Biochemist: Our target is a protein-glutamate methylesterase from Nitrospira, possibly just one domain of it, and the binder is an 81-residue minibinder.

Target sequence: MTDQASSRRNVIVIGASLGGVNALQYLCANLPSDLPATVGVVIHRSPWWVSNIPAIYGRTPGGIRVQEAQAHDVLKEGVVYFAPADHHMQFGKGVIQLTRGPKLHFTRPAADALFISAAKTFGDRVIGVVLTGGGADGAHGLIAIKASGGVSVVQDPKEAVDPSMPVNGIRMDSVDHVTPLAELPKLLWCLTTEVAEKRL

Starting design: SPPEYLKKREQLIHMEELELEFNFLIKQLKDNPEFSGNKELRKKTKEQYKQFEIVEKNPESLKEYKKANKIFQEILKEMDK

Predicted structure:
Amino acid sequence: MTDQASSRRNVIVIGASLGGVNALQYLCANLPSDLPATVGVVIHRSPWWVSNIPAIYGRTPGGIRVQEAQAHDVLKEGVVYFAPADHHMQFGKGVIQLTRGPKLHFTRPAADALFISAAKTFGDRVIGVVLTGGGADGAHGLIAIKASGGVSVVQDPKEAVDPSMPVNGIRMDSVDHVTPLAELPKLLWCLTTEVAEKRL
Amino acid sequence: SPPEYLKKREQLIHMEELELEFNFLIKQLKDNPEFSGNKELRKKTKEQYKQFEIVEKNPESLKEYKKANKIFQEILKEMDK
Repeated sequence: MTDQASSRRNVIVIGASLGGVNALQYLCANLPSDLPATVGVVIHRSPWWVSNIPAIYGRTPGGIRVQEAQAHDVLKEGVVYFAPADHHMQFGKGVIQLTRGPKLHFTRPAADALFISAAKTFGDRVIGVVLTGGGADGAHGLIAIKASGGVSVVQDPKEAVDPSMPVNGIRMDSVDHVTPLAELPKLLWCLTTEVAEKRL
Repeated sequence: SPPEYLKKREQLIHMEELELEFNFLIKQLKDNPEFSGNKELRKKTKEQYKQFEIVEKNPESLKEYKKANKIFQEILKEMDK
């Protein structure tokens, strides 16, 4: 019993850049509030402007809870945590860590910081998702996730506003899923709720 | 150069957020009969649409981008009356 619960995929980490606002709004609007996973999100953002994360991404009635991450937030299932501007967000031992370490890919937050920390902490429980965006952020993180036994997903580059991030994920490693955005909520539900018979 | 491209990218992402939030606001306002009676709010929302068009034509102008954000903040303030 506890063995299967400890093997369940219950950590989702998502990276996005240009075109990612609409993609993430769609995803947050279509994820069920009872999704049995904690969700971390990095979208490239500037410390020069304030974004009201719940107002942008958490407006769907009955939808998943969306918030901007706070230092030491306890990771809860059914919650989407957005990395704040000017910080790297890392998933530690059940809590969120925010740091001001060097920029990665000329950005902070960076998807790679989130993805690599999640892979190290949660191993094969992690689903990594790279959506539309420019550059290569997230590609190394997807490699780390897959190397730890997790699942790697990219948005279908054919529909991406900027296909560079999904394409770089594909080019650097064989990703497990290339998925249109419209199909992503169902895929994530299936990956987190399907009891793998044995994933050892 | 990467710094200039990245600054432009982050400005475009924030503009996407602003436009999305504005569209949600307009939908809410159209469901509120007091919107048609608030001349200042209607004027500001029209100004906002025009400013989004200016930013689209001038994606490298920080000045025009700041104007779009300022108008949005004025709309929010008017709604809180």

Where does the binder sit?

Structural biologist: Mainly its first helix lies across the target loops carrying Ser17, Leu18 and His44 to Ser51, reaching target Phe106 at one end and Ile56 and Arg59 at the other. The structures are predicted, and every outcome comes from scoring their interfaces, so nothing here is measured.

Biochemist: What does L62F do?

Structural biologist: Binder Leu62, in the fourth helix, only grazes target Trp48. Predicted affinity is about the same, so the start remains our working design. Phenylalanine rests against target Trp48 and Trp49, but the added aromatic contact brings no evident benefit.

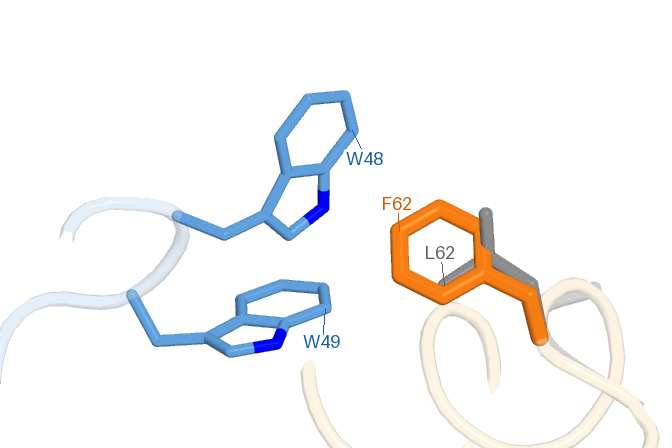
L62F beside target Trp48 and Trp49, with the old side chain gray, the new one orange and target residues blue. Here and below, any dashes link polar atoms that lie close in one sampled model; only those that persist from model to model count as bonds in the text.

Biochemist: How about E21W+F24L?

Structural biologist: In the binder's first helix, Glu21 touches target Ile56, and Phe24 meets target Gln25 and Arg59. The score hardly moves, and neither replacement is kept. Tryptophan covers target Asn52 and Ile56, while the smaller leucine retains only Arg59, so gains and losses may cancel.

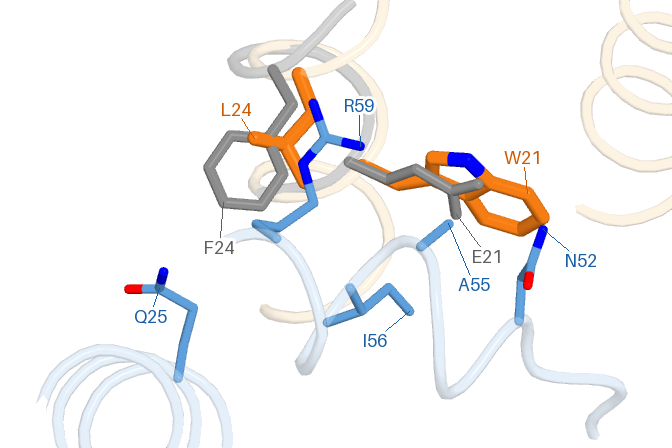
E21W+F24L with target Gln25, Asn52, Ile56 and Arg59.

Biochemist: And K7L?

Structural biologist: Binder Lys7, also in the first helix, has no lasting contact with the target. This design is an equivalent predicted binder, so lysine stays. Leucine finds no partner either, which probably explains the indifference.

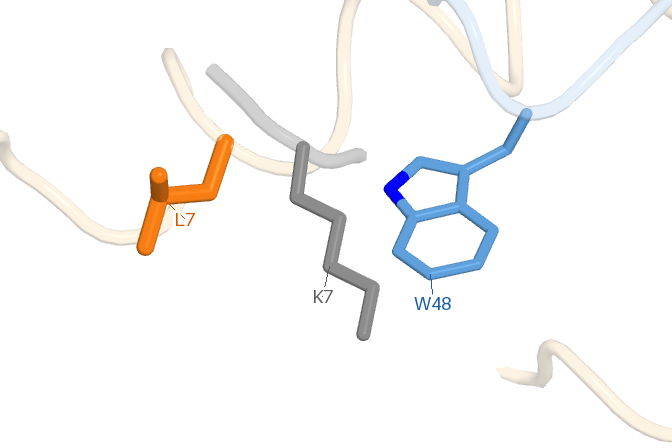
K7L shown with target Trp48.

Biochemist: What happens with E17K+E21Q?

Structural biologist: Binder Glu17 hydrogen-bonds to target Ser51 and Tyr57 and lies against Val21 and Ile56; binder Glu21 shares Ile56. Predicted affinity is far lower, and the pair is dropped. No reliable pose emerges. Lysine reverses the charge and cannot accept hydrogen bonds as glutamate does, a plausible cause, though this design doesn't separate the replacements.

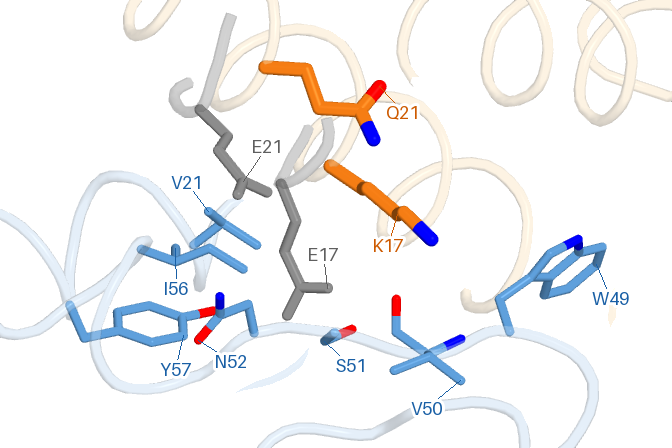
E17K+E21Q laid onto the earlier design's pose, with target Val21, Ser51, Ile56 and Tyr57.

Biochemist: What about I13R+F24Y?

Structural biologist: Binder Ile13 nestles among target Ser17, Leu18, Ile43 and His44, while binder Phe24 meets target Gln25 and Arg59. The result is far inferior by the score and is set aside. Its placement is too uncertain to read contacts from. A long, charged arginine may not fit isoleucine's niche, but the tyrosine could contribute.

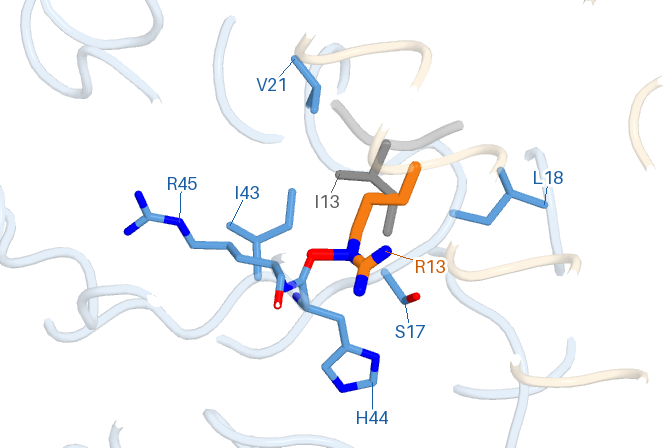
I13R among target Ser17, Leu18, Ile43 and His44.

Biochemist: And L12Q+E21Q?

Structural biologist: Binder Leu12 leans on target Leu18, and binder Glu21 on target Ile56. This is a far better predicted binder and becomes the working design. Both glutamines keep those partners. Elsewhere, binder Glu10 and Glu17 gain hydrogen bonds to target Ser46 and Trp49 respectively, while binder Arg9 loses target His44. Removing a charge beside hydrophobic Ile56 may help, though neither replacement can take sole credit. It also makes E17K the likelier culprit earlier.

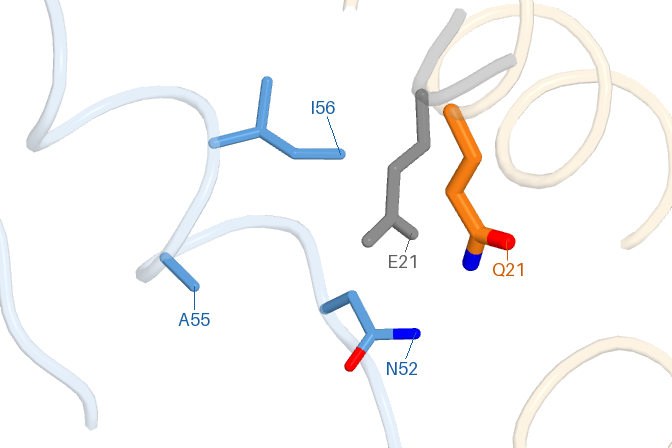
E21Q near target Asn52, Ala55 and Ile56.

Biochemist: From there, what does Y65R do?

Structural biologist: Binder Tyr65, in the fourth helix, lies against target Trp49. Predicted affinity is higher, so the replacement is carried forward. Arginine touches the same tryptophan, and its positive charge may favor the electron-rich ring. Contacts also change along the first helix, so the cause need not be local.

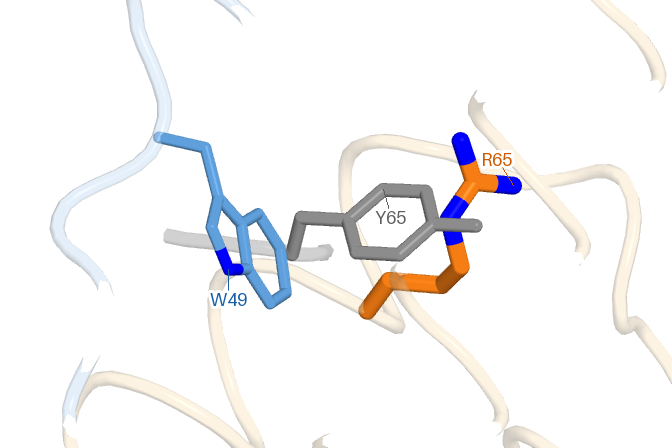
Y65R beside target Trp49.

Biochemist: How does S1H+I13H fare?

Structural biologist: Ser1, at the binder's tip, brushes target Phe106; binder Ile13 now touches target Ser17, Leu18 and His44. The design is inferior by the score and isn't kept. Binder His1 makes only glancing contacts, while His13 hydrogen-bonds to the backbone of target Ser17 and His44. Fitting a rigid ring there might cost more than those bonds return, though the two replacements aren't separated.

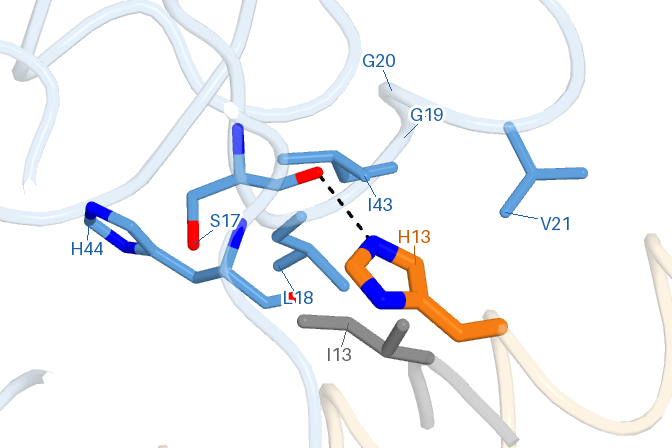
I13H among target Ser17, Leu18, Val21, Ile43 and His44.

Biochemist: And I13Q+M79T?

Structural biologist: Binder Ile13 has those same partners, and Met79, in the fourth helix, scarcely reaches target Arg59. Predicted affinity is higher, and both replacements join the working design. Glutamine bonds to the backbone of target Ser17 and His44 and touches Val21; threonine has no steady contact. Binder Tyr5 also gains hydrogen bonds to target Ser17 and the Leu18 backbone. Flexible, neutral glutamine may suit this niche better than histidine or arginine, although each comes with a different second replacement.

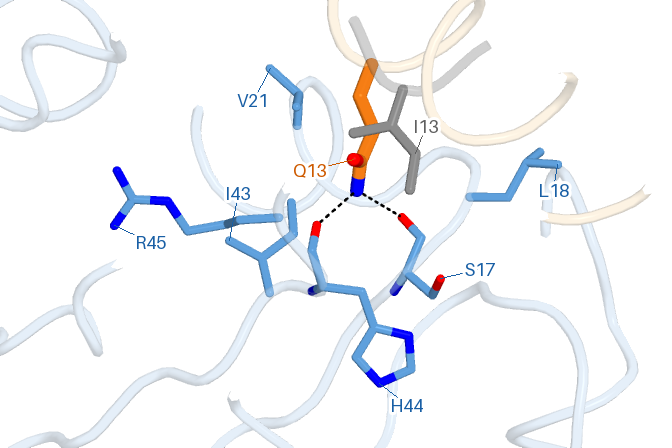
I13Q among target Ser17, Leu18, Val21 and His44.

Biochemist: What comes of R9S+L18I?

Structural biologist: Binder Arg9 lies along target Leu18 and His44 and hydrogen-bonds to Ser46. The binder's own Leu18 has no regular partner. This is a much poorer predicted binder, so it is discarded. Serine bonds to target Ser17 and the Leu18 backbone, and isoleucine touches target Trp49, but binder Tyr5 loses its two new bonds. Serine may displace those interactions while lacking arginine's reach.

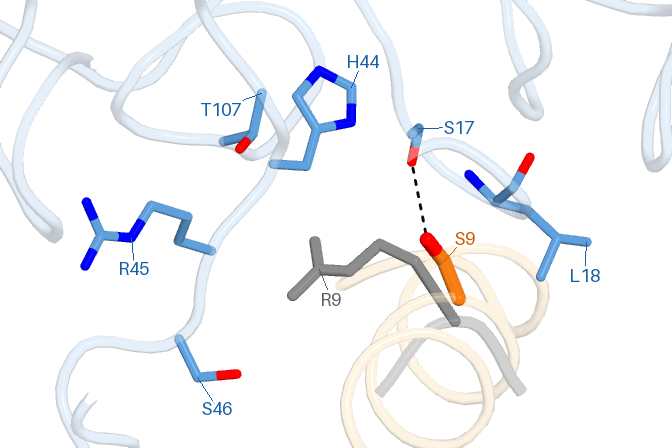
R9S with target Ser17, Leu18, His44 and Ser46.

Biochemist: What about N69A?

Structural biologist: From the fourth helix, binder Asn69 touches target Trp49 and hydrogen-bonds to the Val50 backbone. Predicted affinity is lower, and asparagine stays. Alanine still meets the tryptophan, but its methyl group cannot form that bond, the likely reason.

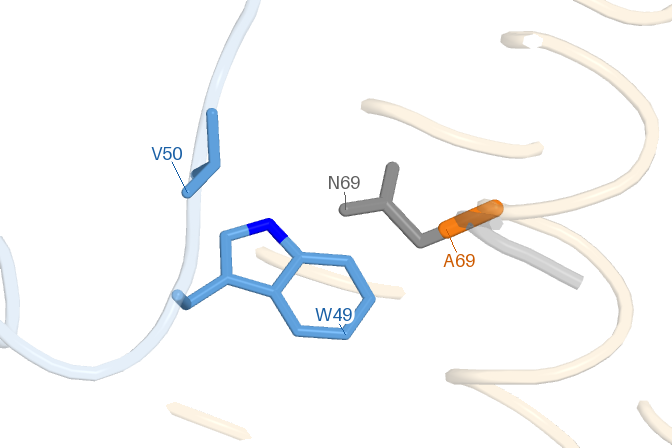
N69A beside target Trp49 and Val50.

Biochemist: And R9S+N23D?

Structural biologist: Binder Arg9 spans target Leu18, His44 and Ser46, whereas binder Asn23 makes no consistent contact. By the score this is far inferior, leaving the working design unchanged. Aspartate just skims target Arg59. Serine makes the same bonds as before and binder Tyr5 suffers the same losses, which points toward the shared R9S.

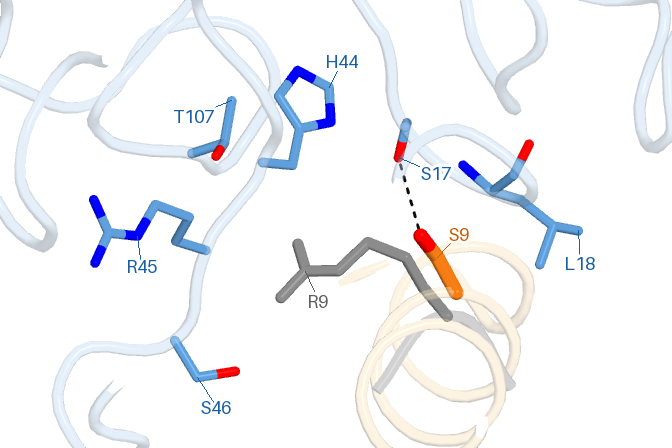
R9S near target Ser17, Leu18, His44 and Ser46.

Biochemist: How does R9E+H14P turn out?

Structural biologist: Binder Arg9 has those three partners, and binder His14 rests on target Trp49. Predicted affinity is much lower, so neither is retained. Glutamate bonds to target Ser17 but loses arginine's contacts, and binder Tyr5 again gives up two bonds. Proline still touches the tryptophan, yet it tends to disrupt helices, so either replacement could be responsible.

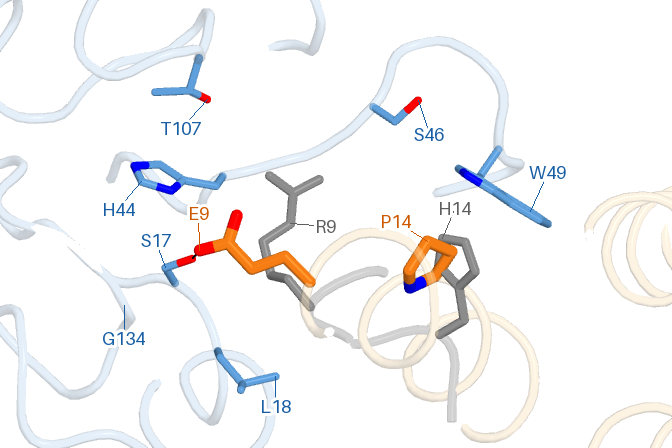
R9E+H14P with target Ser17, His44, Ser46 and Trp49.

Biochemist: What of F24L+L62I?

Structural biologist: Binder Phe24 sits against target Arg59, and binder Leu62 lightly brushes target Trp48 and Trp49. The design is a far poorer predicted binder and is dropped. It has no dependable pose, and the old contacts don't explain so large a loss, since earlier designs altering these positions, one including F24L, change little.

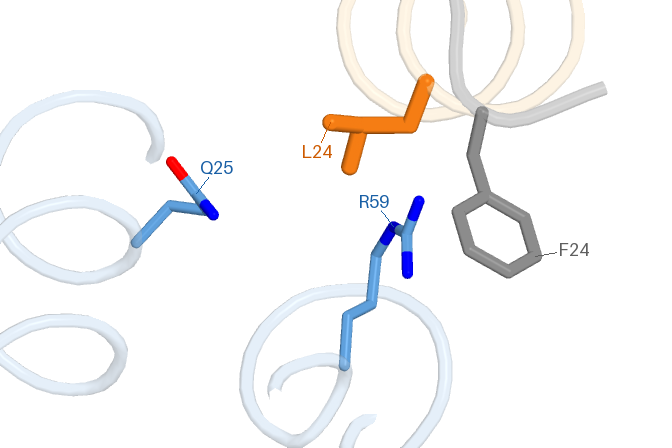
F24L beside target Gln25 and Arg59.

Biochemist: And L18D?

Structural biologist: Binder Leu18, in the first helix, has no persistent target contact. Predicted affinity is far lower, so leucine remains. Aspartate makes none either, so contacts offer no explanation. Perhaps leucine supports the binder's own fold, which a charged residue less suited to helices would unsettle.

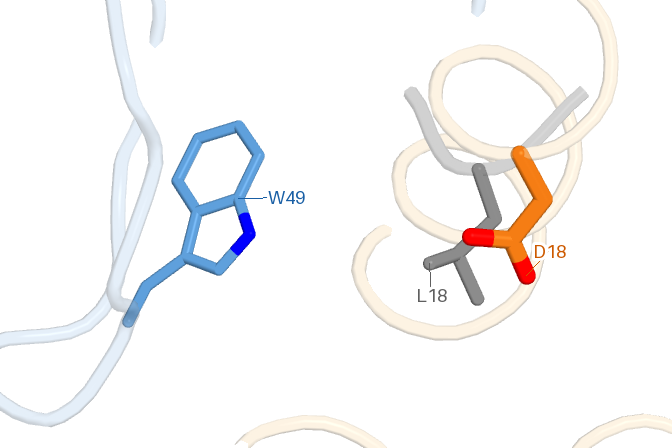
L18D shown with target Trp49.

Biochemist: What does E10I do?

Structural biologist: Binder Glu10 hydrogen-bonds to target Ser46 and lies against it and Trp48. This one is greatly inferior by the score and isn't adopted. Isoleucine keeps only the tryptophan contact, while binder Tyr5 and Lys8 lose interactions around target Leu18. The polar link to Ser46 probably helps position the helix.

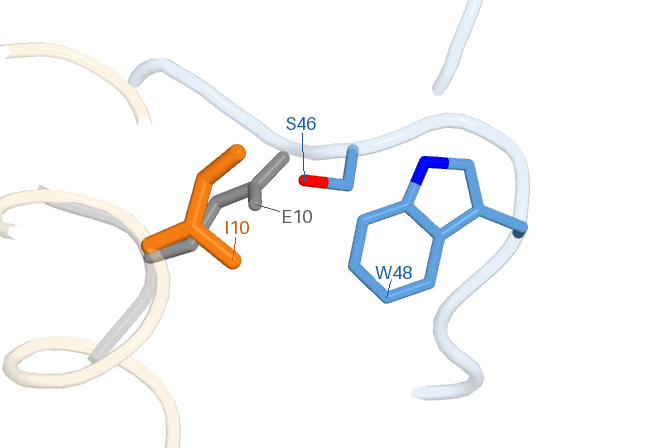
E10I beside target Ser46 and Trp48.

Biochemist: How about H14F+E16Q?

Structural biologist: Binder His14 meets target Trp49. Binder Glu16 fits against target Gly19, Val21 and Asn22, bonding to the backbone of the latter two. Predicted affinity is far lower, and the working design stands. Phenylalanine keeps the tryptophan contact; glutamine touches target Val21 and bonds to Asn22, but the backbone bonds disappear. A carboxylate probably suits those backbone amides at the start of a target helix, though H14F may also matter.

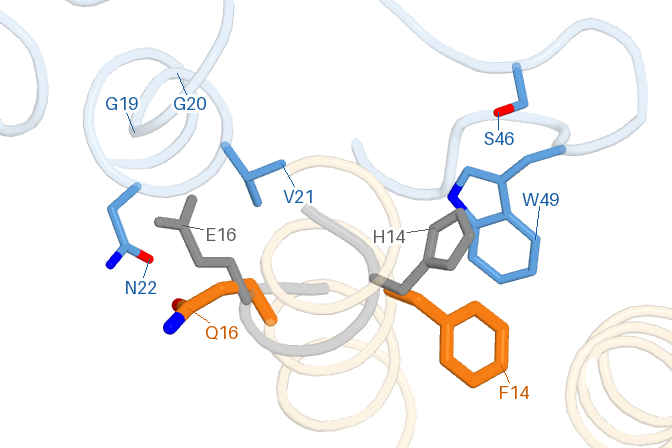
H14F+E16Q with target Gly19, Val21, Asn22 and Trp49.

Biochemist: And R9A+F24R?

Structural biologist: Binder Arg9 engages target Leu18, His44 and Ser46, and binder Phe24 touches target Arg59. The pair gives a much poorer predicted binder and is rejected. The pose shifts, with alanine keeping only target Leu18 and the new arginine bonding to the backbone of target Ala55 and Ile56. Binder Tyr5 loses the same bonds as in every design replacing Arg9. That suggests Arg9 matters, although it is never replaced alone.

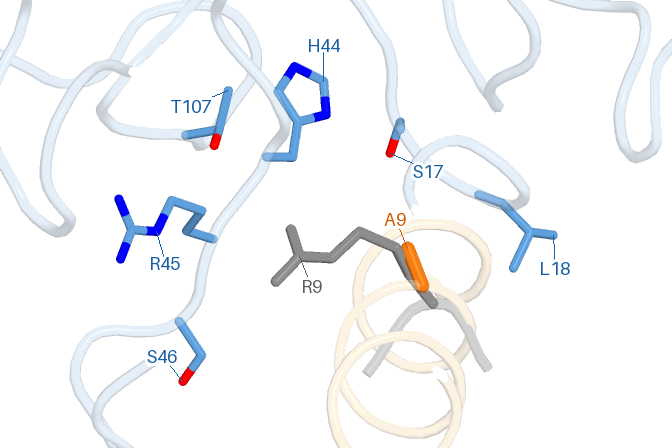
R9A with target Ser17, Leu18, His44 and Ser46.

Biochemist: Which design is best overall?

Structural biologist: The one carrying L12Q+I13Q+E21Q+Y65R+M79T. Its predicted affinity is far higher than the start's, and its interface is modelled with confidence.

Final design: SPPEYLKKREQQQHMEELELQFNFLIKQLKDNPEFSGNKELRKKTKEQYKQFEIVEKNPESLKERKKANKIFQEILKETDK

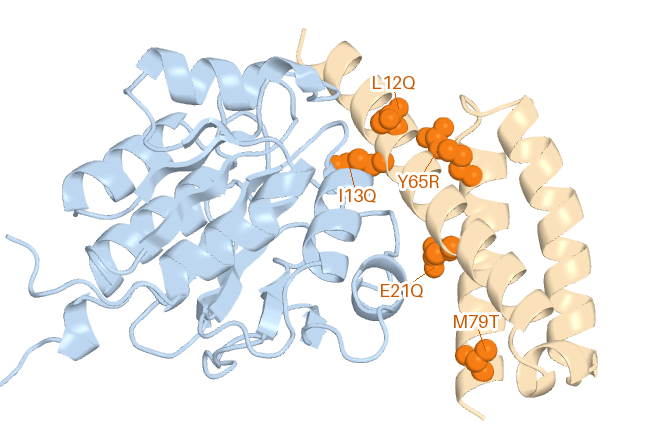
The whole final complex, with the target pale blue, the binder pale orange and side chains that differ from the start as orange spheres.

Biochemist: So what does this target want from a binder?

Structural biologist: The predictions favor a helix whose long polar side chains reach the target's loops and backbone. On the binder, that means Arg9 and Glu10 for target Ser46, a neutral Gln13 for the backbone of target Ser17 and His44, Glu16 for the backbone of target Val21 and Asn22, and Glu17 for target Trp49 and Ser51. Binder Tyr5 adds bonds around target Ser17, and glutamines at binder positions 12 and 21 are favored as a pair. From the fourth helix, Arg65 suits target Trp49 and Asn69 suits the target's Val50 backbone. Single replacements support the choices at positions 10, 65 and 69; the others rest on paired changes or contacts alone.

The predictions disfavor designs that shorten binder Arg9, reverse the charge at 9 or 17, put arginine or histidine at 13, remove the hydrogen bonds at 10 or 69, or place aspartate at 18. Extra aromatic bulk at binder positions 21 or 62 brings no evident predicted gain.